# Nanobody variants against a bacterial 3-keto-disaccharide hydrolase domain-containing protein

Target sequence: MAGYQSRIEAGSPAGGPAAQATPPAAPVTLFDGKSLDGWRKLGTANWHIVEDYVEASSGTGFLVTPNAYGNFHLTAEFWTDADANSGIFIRCSNPNEVTAASAYEVNIFDKRPDPQYRTGAIVNVASPKARLDAAGKWNTFEITAEGSRLVVRMNGTLMVDVMDTKFASGPIALQYGAGIVRFRNVKITPR

Starting nanobody, numbered sequentially rather than by an antibody scheme: QVQLVESGGSLVQPGGSLRLSCAASGRTSSLQATGWFRQAPGKEREFVAAIILLYGSTNYADSAKGRFTLSRDNTKNTVYLQMNSLKPDDTAVYYCAADDANSYGERPSDYEYWGQGTQVTVSS

A model of the two together, with the target as the first chain:
């Protein structure tokens, strides 16, 4: 079972029944642009650090956090070329096989032929409320998961606000599928 | 643009075996999943099996479990469906489908790219 929960307490839900209100948790930096220490690599993507971001441009695969998260506010900055296929997966219920069938995939794919799956969608759960292309610039996803409520904002624009009960917790995964993909300033606030 | 070409369909006796192939060409590096569907005359396309290309892990329809095996060779951009213990009810056109989502889709609408099909006939 998950050795992913051995790293720090800040990413774990509070234990015990009916805990009293606690102060809001401080944001935790998951990727600061300097090191992939602690991240687990799945697949063959050529992840490498450039200045303050991690980039992949060939292969396919994922970077997976060591800890699992259930309720949270996640922010991540990403940059892509026009042909990119990427995504941020949350609540990955199978951390050894990250898929859209076992996690929520917040998609990054401007040229996805079916528009219901384009950038900002939660694949197989919700279509994006607006057409926003990511290519050629840095963008910010804000992804909130609170119980069954899932909210995705891109550059401040609401893309998804839905209820879905399929997955409750699991690591965060950053996907490389095609094109050029970069991530920086990945932070999570457990809720 | 992705193009899928199925091959290997033929006429076989009940209890026989066939191996279908699905070769992908074009911008195949973005593909994450490949599936097989089949359509008998007068029926809708039904799910047979799917594979996640990165992991090689598979999902099968109940009618295929124990008899069919799905595998891939990523160096040839090809997926194979080994069909054993074939029955007359397996007679259908078999379609290869592929998608950029990393998921075991079971509905035809879960797949963006489709081949033209290969006929499998299990004689009575």
């Amino acid at each position: 079972m998950a050795g992913y929960q051995s790293r720090i307490e800040a990413g774990s839900p509070a234990g015990g029944p009916a805990a009293q209100a606690t102060p809001p948790a401080a944001p935790v930096t998951l990727f600061d642009g300097k090191s992939l220490d602690g991240w687990r690599k799945l697949g063959t993507a050529n992840w490498h650090i450039v200045e303050d971001y991690v980039e992949a441009s060939s292969g396919t695969g994922f970077l997976v956090t060591p800890n699992a998260y259930g309720n949270f506010h996640l922010t991540a900055e990403f940059w892509t070329d026009a042909d990119a296929n990427s995504g941020i997966f949350i609540r990955c219920s199978n951390p050894n096989e990250v898929t859209a069938a076992s996690a929520y995939e917040v998609n990054i794919f401007d040229k996805r032929p079916d528009p219901q799956y384009r950038t900002g969608a939660i694949v197989n759960v919700a279509s994006p409320k607006a057409r926003l292309d990511a290519a050629g610039k840095w963008n910010t996803f804000e992804i909130t998961a609170e119980g069954s409520r899932l909210v995705v904002r891109m550059n401040g624009t609401l893309m998804v606000d839905v209820m879905d009960t399929k997955f409750a917790s699991g690591p965060i995964a950053l996907q490389y599928g095609a094109g050029i993909v970069r991530f920086r300033n990945v932070k999570i606030t457990p809720r | 643009q992705v193009q899928l070409v199925e091959s290997g369909g033929s006429l076989v006796q009940p209890g026989g075996s066939l191996r279908l192939s699905c070769a992908a060409s074009g911008r195949t590096s973005s593909l994450q999943a490949t599936g097989w569907f089949r359509q008998a005359p007068g029926k809708e396309r039904e799910f047979v099996a799917a594979i996640i290309l990165l992991y090689g892990s598979t999902n099968y329809a109940d009618s295929a479990k124990g008899r069919f095996t799905l595998s891939r060779d990523n160096t040839k951009n090809t997926v194979y469906l080994q069909m054993n213990s074939l029955k007359p009810d397996d007679t259908a056109v078999y379609y290869c489908a592929a998608d950029d989502a990393n998921s075991y889709g079971e509905r035809p609408s879960d797949y963006e790219y489709w081949g033209q099909g290969t006929q499998v006939t299990v004689s009575s």

All structures and binding effects described here are computed, not measured.

## 1. I52D+D100G

The binder's Ile52 (CDR2) rests on target Thr99, and its Asp100 (CDR3) on target Phe109. Will this variant bind worse than the starting design, the first reference?

Prediction: Yes, much worse. No reliable binding pose emerges. Burying a charge at 52 or loosening CDR3 with glycine could each be responsible.

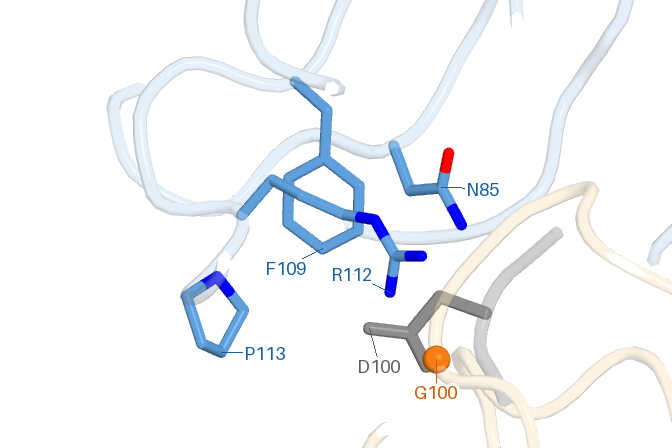
D100G overlaid on the starting pose near target Asn85, Phe109 and Arg112, with the old side chain gray, the new one orange and target residues blue. Only one of the repeated predictions is pictured each time, with dashes for its possible hydrogen bonds; the text counts only contacts that most of the models share.

## 2. Y55F+D100P+N102V

In CDR2, Tyr55 lies against target Glu97, Val98 and Thr99. In CDR3, Asp100 meets target Phe109, and Asn102 meets target Thr99 and the Ala100 backbone. Tyr55 and Asn102 both hydrogen-bond to the target's Val98 backbone. Should this variant keep, gain or lose binding?

Prediction: It likely gains, and becomes the reference. Both bonds to Val98 disappear, but Phe55 reaches target Phe62, Pro100 adds target Arg112, and Val102 keeps the Thr99 and Ala100 contacts. Nonpolar packing and a stiffer loop may outweigh the lost bonds, though no single replacement can be credited.

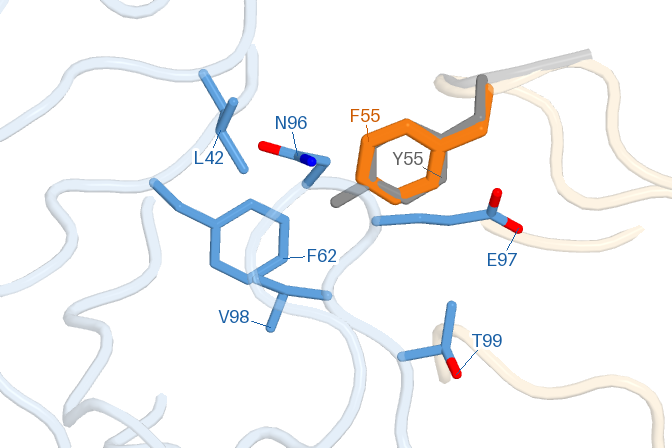
Y55F beside target Phe62, Glu97, Val98 and Thr99.

## 3. D110R

The binder's Asp110 (CDR3) only grazes target Asn124. What affinity change is expected?

Prediction: A decrease. Arg110 packs against and hydrogen-bonds to Asn124, and binder Ser103 settles on target Ala100. These added contacts do not explain the loss.

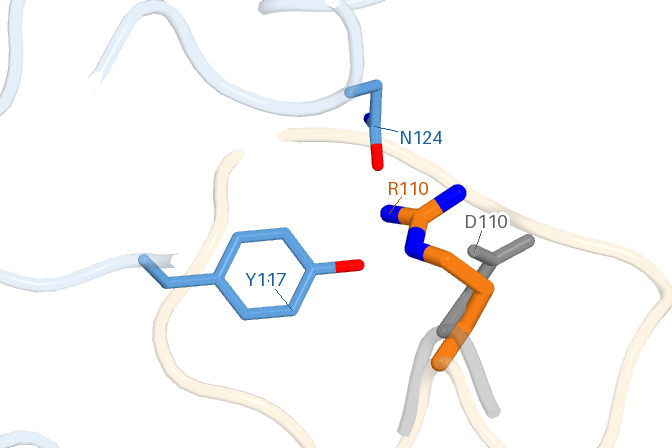
D110R near target Tyr117 and Asn124.

## 4. S57K+S103T

Ser57 (CDR2) hydrogen-bonds to target Glu97, while Ser103 (CDR3) brushes target Ala100, Ala101 and Asn124. Is this variant going to bind worse?

Prediction: Yes, far worse. The model cannot place it confidently. Lysine complements glutamate in charge but may be too long here, and threonine's extra methyl could also interfere.

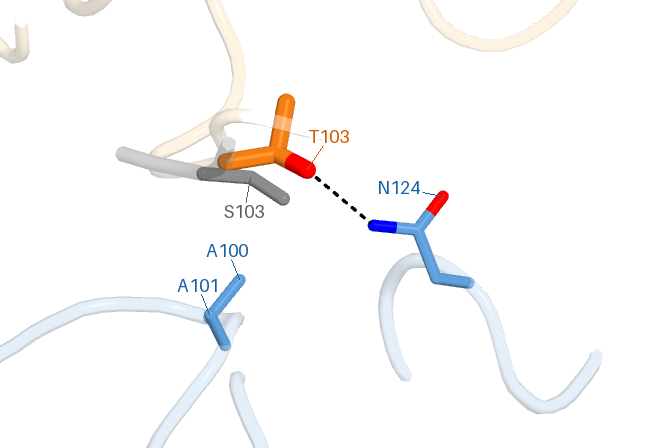
S103T near target Ala100, Ala101 and Asn124.

## 5. S30T+S57L+R107H

Ser30 (CDR1) skims target Asn85 and Ala178, Ser57 bonds to target Glu97, and Arg107 (CDR3) has no lasting contact. Is binding kept, gained or lost?

Prediction: Much is likely lost, and the pose becomes uncertain. Leucine cannot supply Ser57's hydrogen bond, a plausible but unisolated cause.

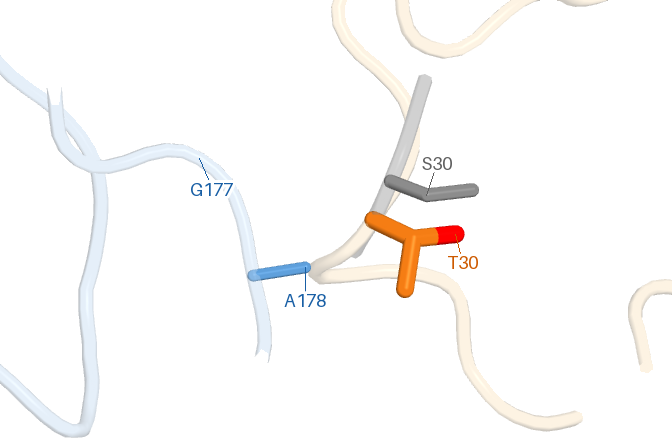
S30T near target Gly177 and Ala178.

## 6. L54Y+D99E+S103T

Leu54 (CDR2) lies on target Thr60 and Phe62. In CDR3, Asp99 forms a salt bridge with target Arg112, and Ser103 lightly touches target Ala100, Ala101 and Asn124. How should affinity change?

Prediction: A large decrease, with no dependable pose. All three side chains grow, so crowding is possible. Even glutamate, which keeps the charge, might misalign the salt bridge.

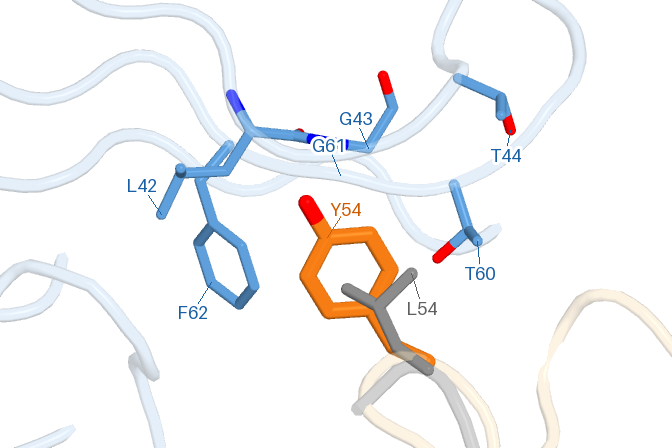
L54Y near target Gly43, Thr60 and Phe62.

## 7. S103D+D110R

Both CDR3 residues make only glancing contacts, Ser103 with target Ala100, Ala101 and Asn124, and Asp110 with Asn124. Does this variant bind worse?

Prediction: No, better, and it becomes the reference. Asp103 packs on Ala100 and hydrogen-bonds to Asn124. Arg110 lies on target Tyr117 and makes a backbone hydrogen bond with target Arg112, despite their like charges. Binder Phe55 gains target Leu42 and Pro100 gains a backbone bond with target Asn85, while Tyr104 loses a bond to target Glu97. Since D110R alone was unfavorable, Asp103 probably drives the gain, by itself or through the pairing.

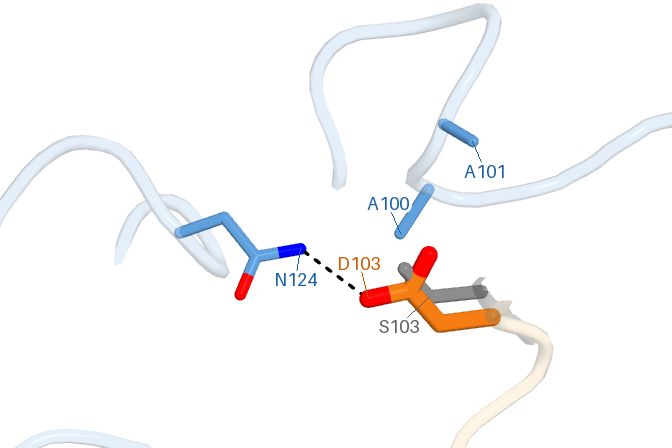
S103D near target Ala100, Ala101 and Asn124.

## 8. S57P+D99Y+R110L

The binder's Ser57 bonds to target Glu97, its Asp99 pairs with target Arg112, and its Arg110 contacts target Arg112 and Tyr117. Would you expect binding to hold, rise or fall?

Prediction: It likely falls steeply, leaving no credible pose. A hydrogen-bonding hydroxyl and a salt bridge vanish together, and proline may distort CDR2, so the causes cannot be separated.

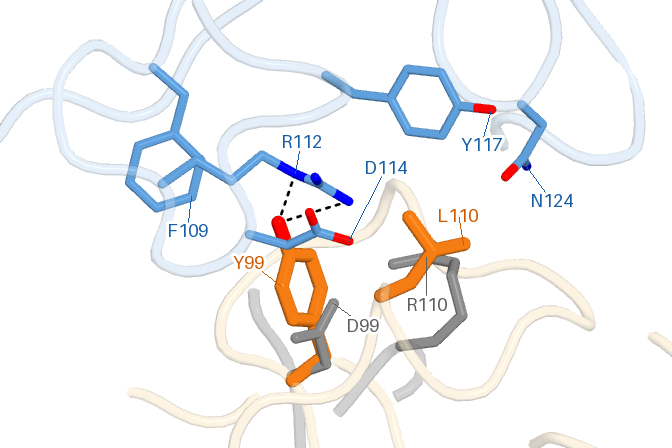
R110L+D99Y near target Phe109, Arg112 and Tyr117.

## 9. D103L

The binder's Asp103 sits on target Ala100 and hydrogen-bonds to target Asn124. What is the expected affinity change?

Prediction: A large decrease. Leu103 makes only faint contact there, and binder Arg110 leaves target Tyr117. Leucine is similar in size to aspartate, so the polar carboxylate seems to matter, perhaps also for organizing CDR3.

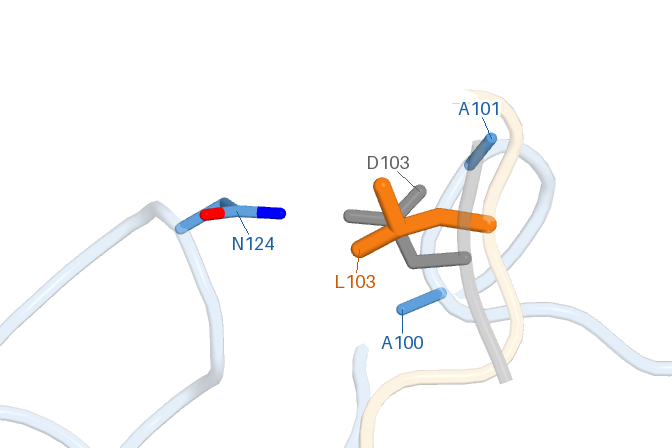
D103L near target Ala100, Ala101 and Asn124.

## 10. R110S

The binder's Arg110 lies on target Tyr117 and has a backbone bond with target Arg112. Will this variant bind worse?

Prediction: No, about equally, and the reference stands. Ser110 makes no persistent contact. Arginine's contacts may be offset by repulsion from Arg112, which further points to Asp103 as the useful replacement in variant 7.

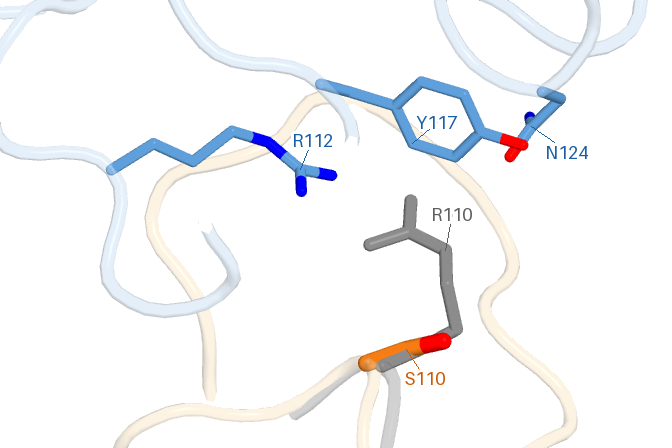
R110S near target Arg112, Tyr117 and Asn124.

## 11. F55Y+P100D+V102N

The binder's Phe55 covers target Leu42, Phe62 and Glu97 through Thr99. Its Pro100 contacts target Asn85 and Phe109, and its Val102 target Thr99 and Ala100. Does restoring the starting residues keep, gain or lose binding?

Prediction: It likely loses binding. Both hydrogen bonds to target Val98 return and Asn102 touches Phe62, but Tyr55 gives up Leu42 and Phe62, and Asn102 gives up Thr99. As in variant 2, the less polar trio is favored as a group.

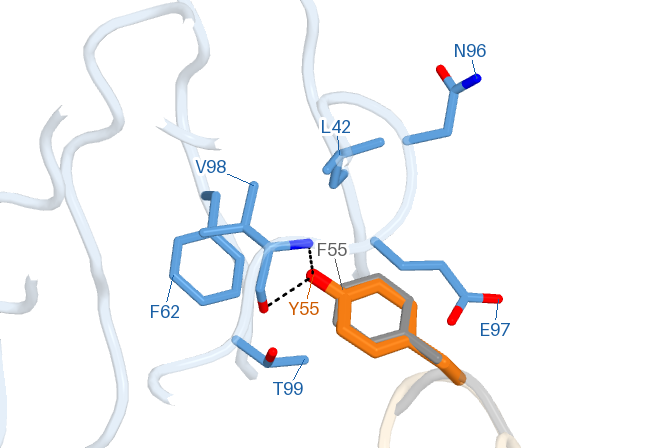
F55Y beside target Leu42, Phe62 and Val98.

## 12. P100I+D103S

In CDR3, Pro100 packs on target Phe109 and has a backbone bond with target Asn85, while Asp103 engages target Ala100 and Asn124. What should happen to affinity?

Prediction: A large decrease, with no trustworthy pose. Serine at 103 allowed a pose earlier, which casts suspicion on the bulkier, less constrained isoleucine, or on the combination.

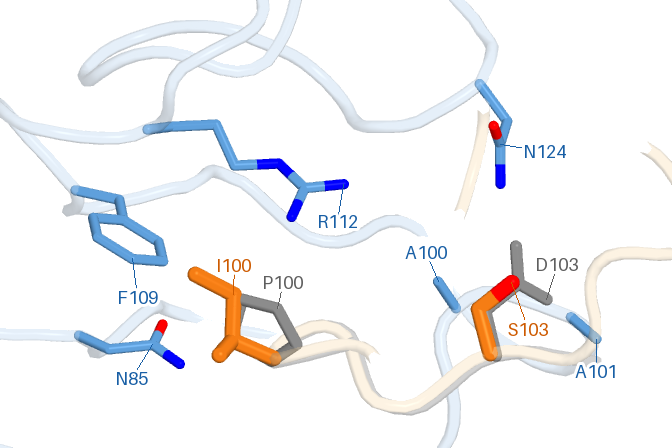
P100I+D103S near target Asn85, Phe109, Ala100 and Asn124.

## 13. A101I

The binder's Ala101 (CDR3) has no consistent contact with the target. Is this variant going to bind worse?

Prediction: No, far better, and it becomes the reference. Ile101 packs against target Arg112, Tyr117 and Val123, and binder Leu54 picks up target Gly43. Isoleucine probably fills a hollow that alanine left empty, burying nonpolar surface against a valine, an aromatic ring and arginine's hydrocarbon stem.

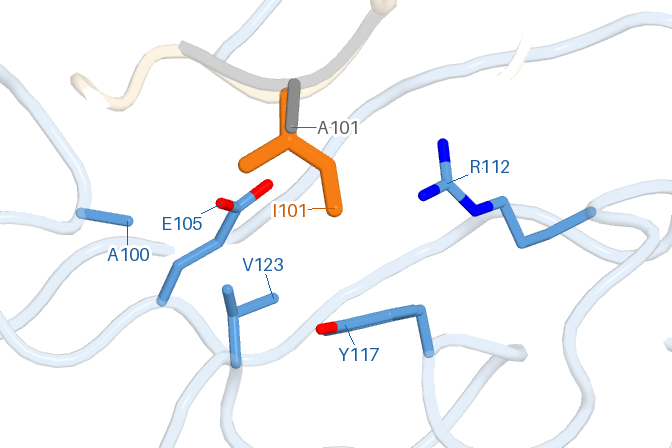
A101I among target Arg112, Tyr117 and Val123.

## 14. S109I

The binder's Ser109 (CDR3) just brushes target Asp114. Is binding expected to be kept, gained or lost?

Prediction: Some is likely lost. Ile109 only skims target Arg112 and Asp114, and binder Ile101 loses target Tyr117. A larger side chain at this charged edge may shift the loop while burying little.

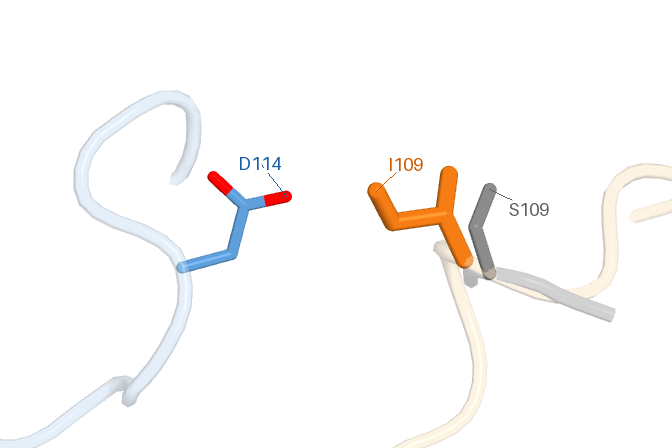
S109I near target Asp114.

## 15. F55V

The binder's Phe55 spans target Leu42, Phe62, Glu97, Val98 and Thr99. What affinity change is expected?

Prediction: A large decrease, without a convincing pose. Valine is nonpolar but probably too short to span this patch. Both phenylalanine and tyrosine support a pose, suggesting that the ring matters.

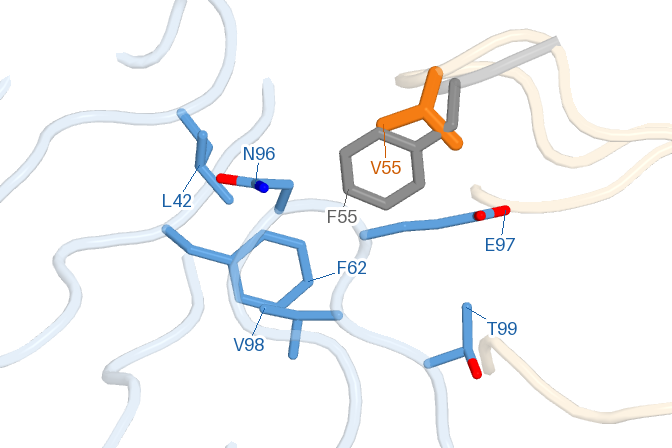
F55V near target Leu42, Phe62 and Val98.

## 16. R110G+E112Y

In CDR3, Arg110 contacts target Arg112, Tyr117 and Asn124, while Glu112 forms a salt bridge with target Arg112 and rests on target Pro113. Will this variant bind worse?

Prediction: Yes, worse. Gly110 retains only slight contact, and Tyr112 keeps Pro113 but cannot form the salt bridge. Serine was tolerated at 110 earlier, so the lost bridge is a reasonable suspect, though glycine's flexibility may contribute.

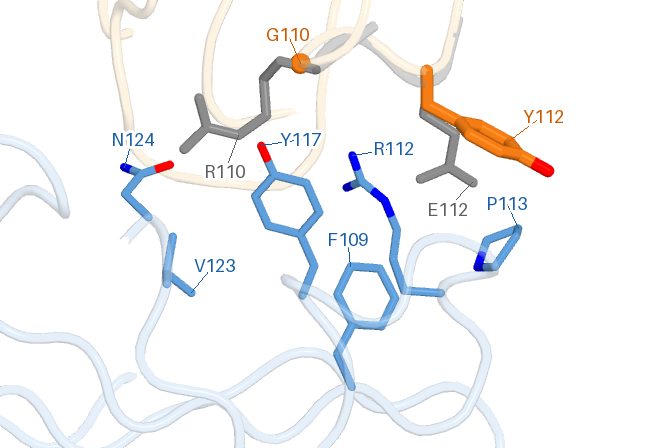
R110G+E112Y near target Arg112, Pro113 and Tyr117.

## 17. Y104P+S109E

In CDR3, Tyr104 rests on target Ala101 and Ser109 grazes target Asp114. Should binding hold, rise or fall?

Prediction: It likely falls. Neither new residue keeps a stable contact, and binder Asp103 loses its packing on target Ala100. Proline may reshape the loop, or glutamate may be repelled by Asp114.

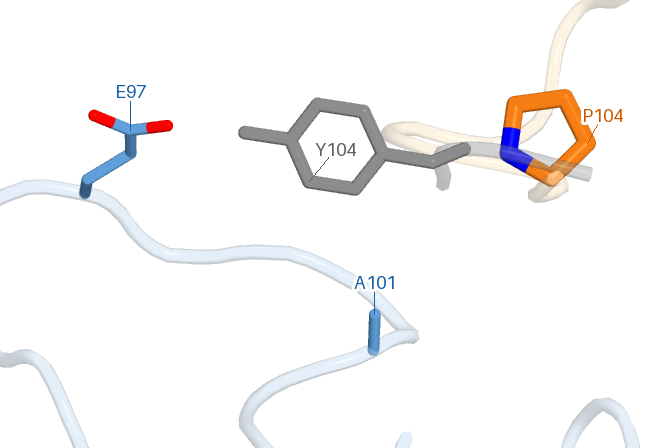
Y104P near target Glu97 and Ala101.

## What does this target want from a binder?

The best design is variant 13, carrying Y55F+D100P+A101I+N102V+S103D+D110R. It has a confidently modelled interface and is predicted to bind far better than the start.

Final sequence: QVQLVESGGSLVQPGGSLRLSCAASGRTSSLQATGWFRQAPGKEREFVAAIILLFGSTNYADSAKGRFTLSRDNTKNTVYLQMNSLKPDDTAVYYCAADPIVDYGERPSRYEYWGQGTQVTVSS

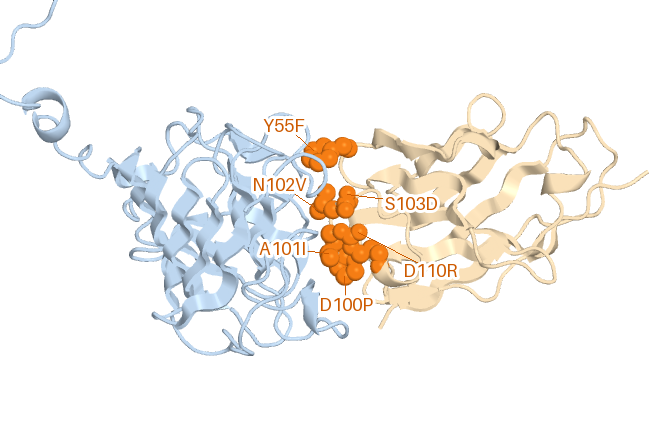
The final complex, with the target pale blue, the binder pale orange and side chains that differ from the start as orange spheres.

The predictions favor three binder features most clearly: an aromatic ring at 55 over target Leu42, Phe62 and Val98; a sizeable aliphatic residue at 101 against target Arg112, Tyr117 and Val123; and aspartate at 103, bonded to target Asn124. Binder Pro100 and Val102 are favored together with Phe55.

They also favor keeping binder Ser57 for target Glu97, and binder Asp99 and Glu112 for target Arg112, although these were replaced only in combinations. Binder position 110 accepts arginine or serine once Asp103 is present.

They argue against shrinking 55 to valine, putting leucine at 103 or isoleucine at 109, and introducing Arg110 alone. Nonpolar bulk appears to help only where the target has a matching surface to bury it.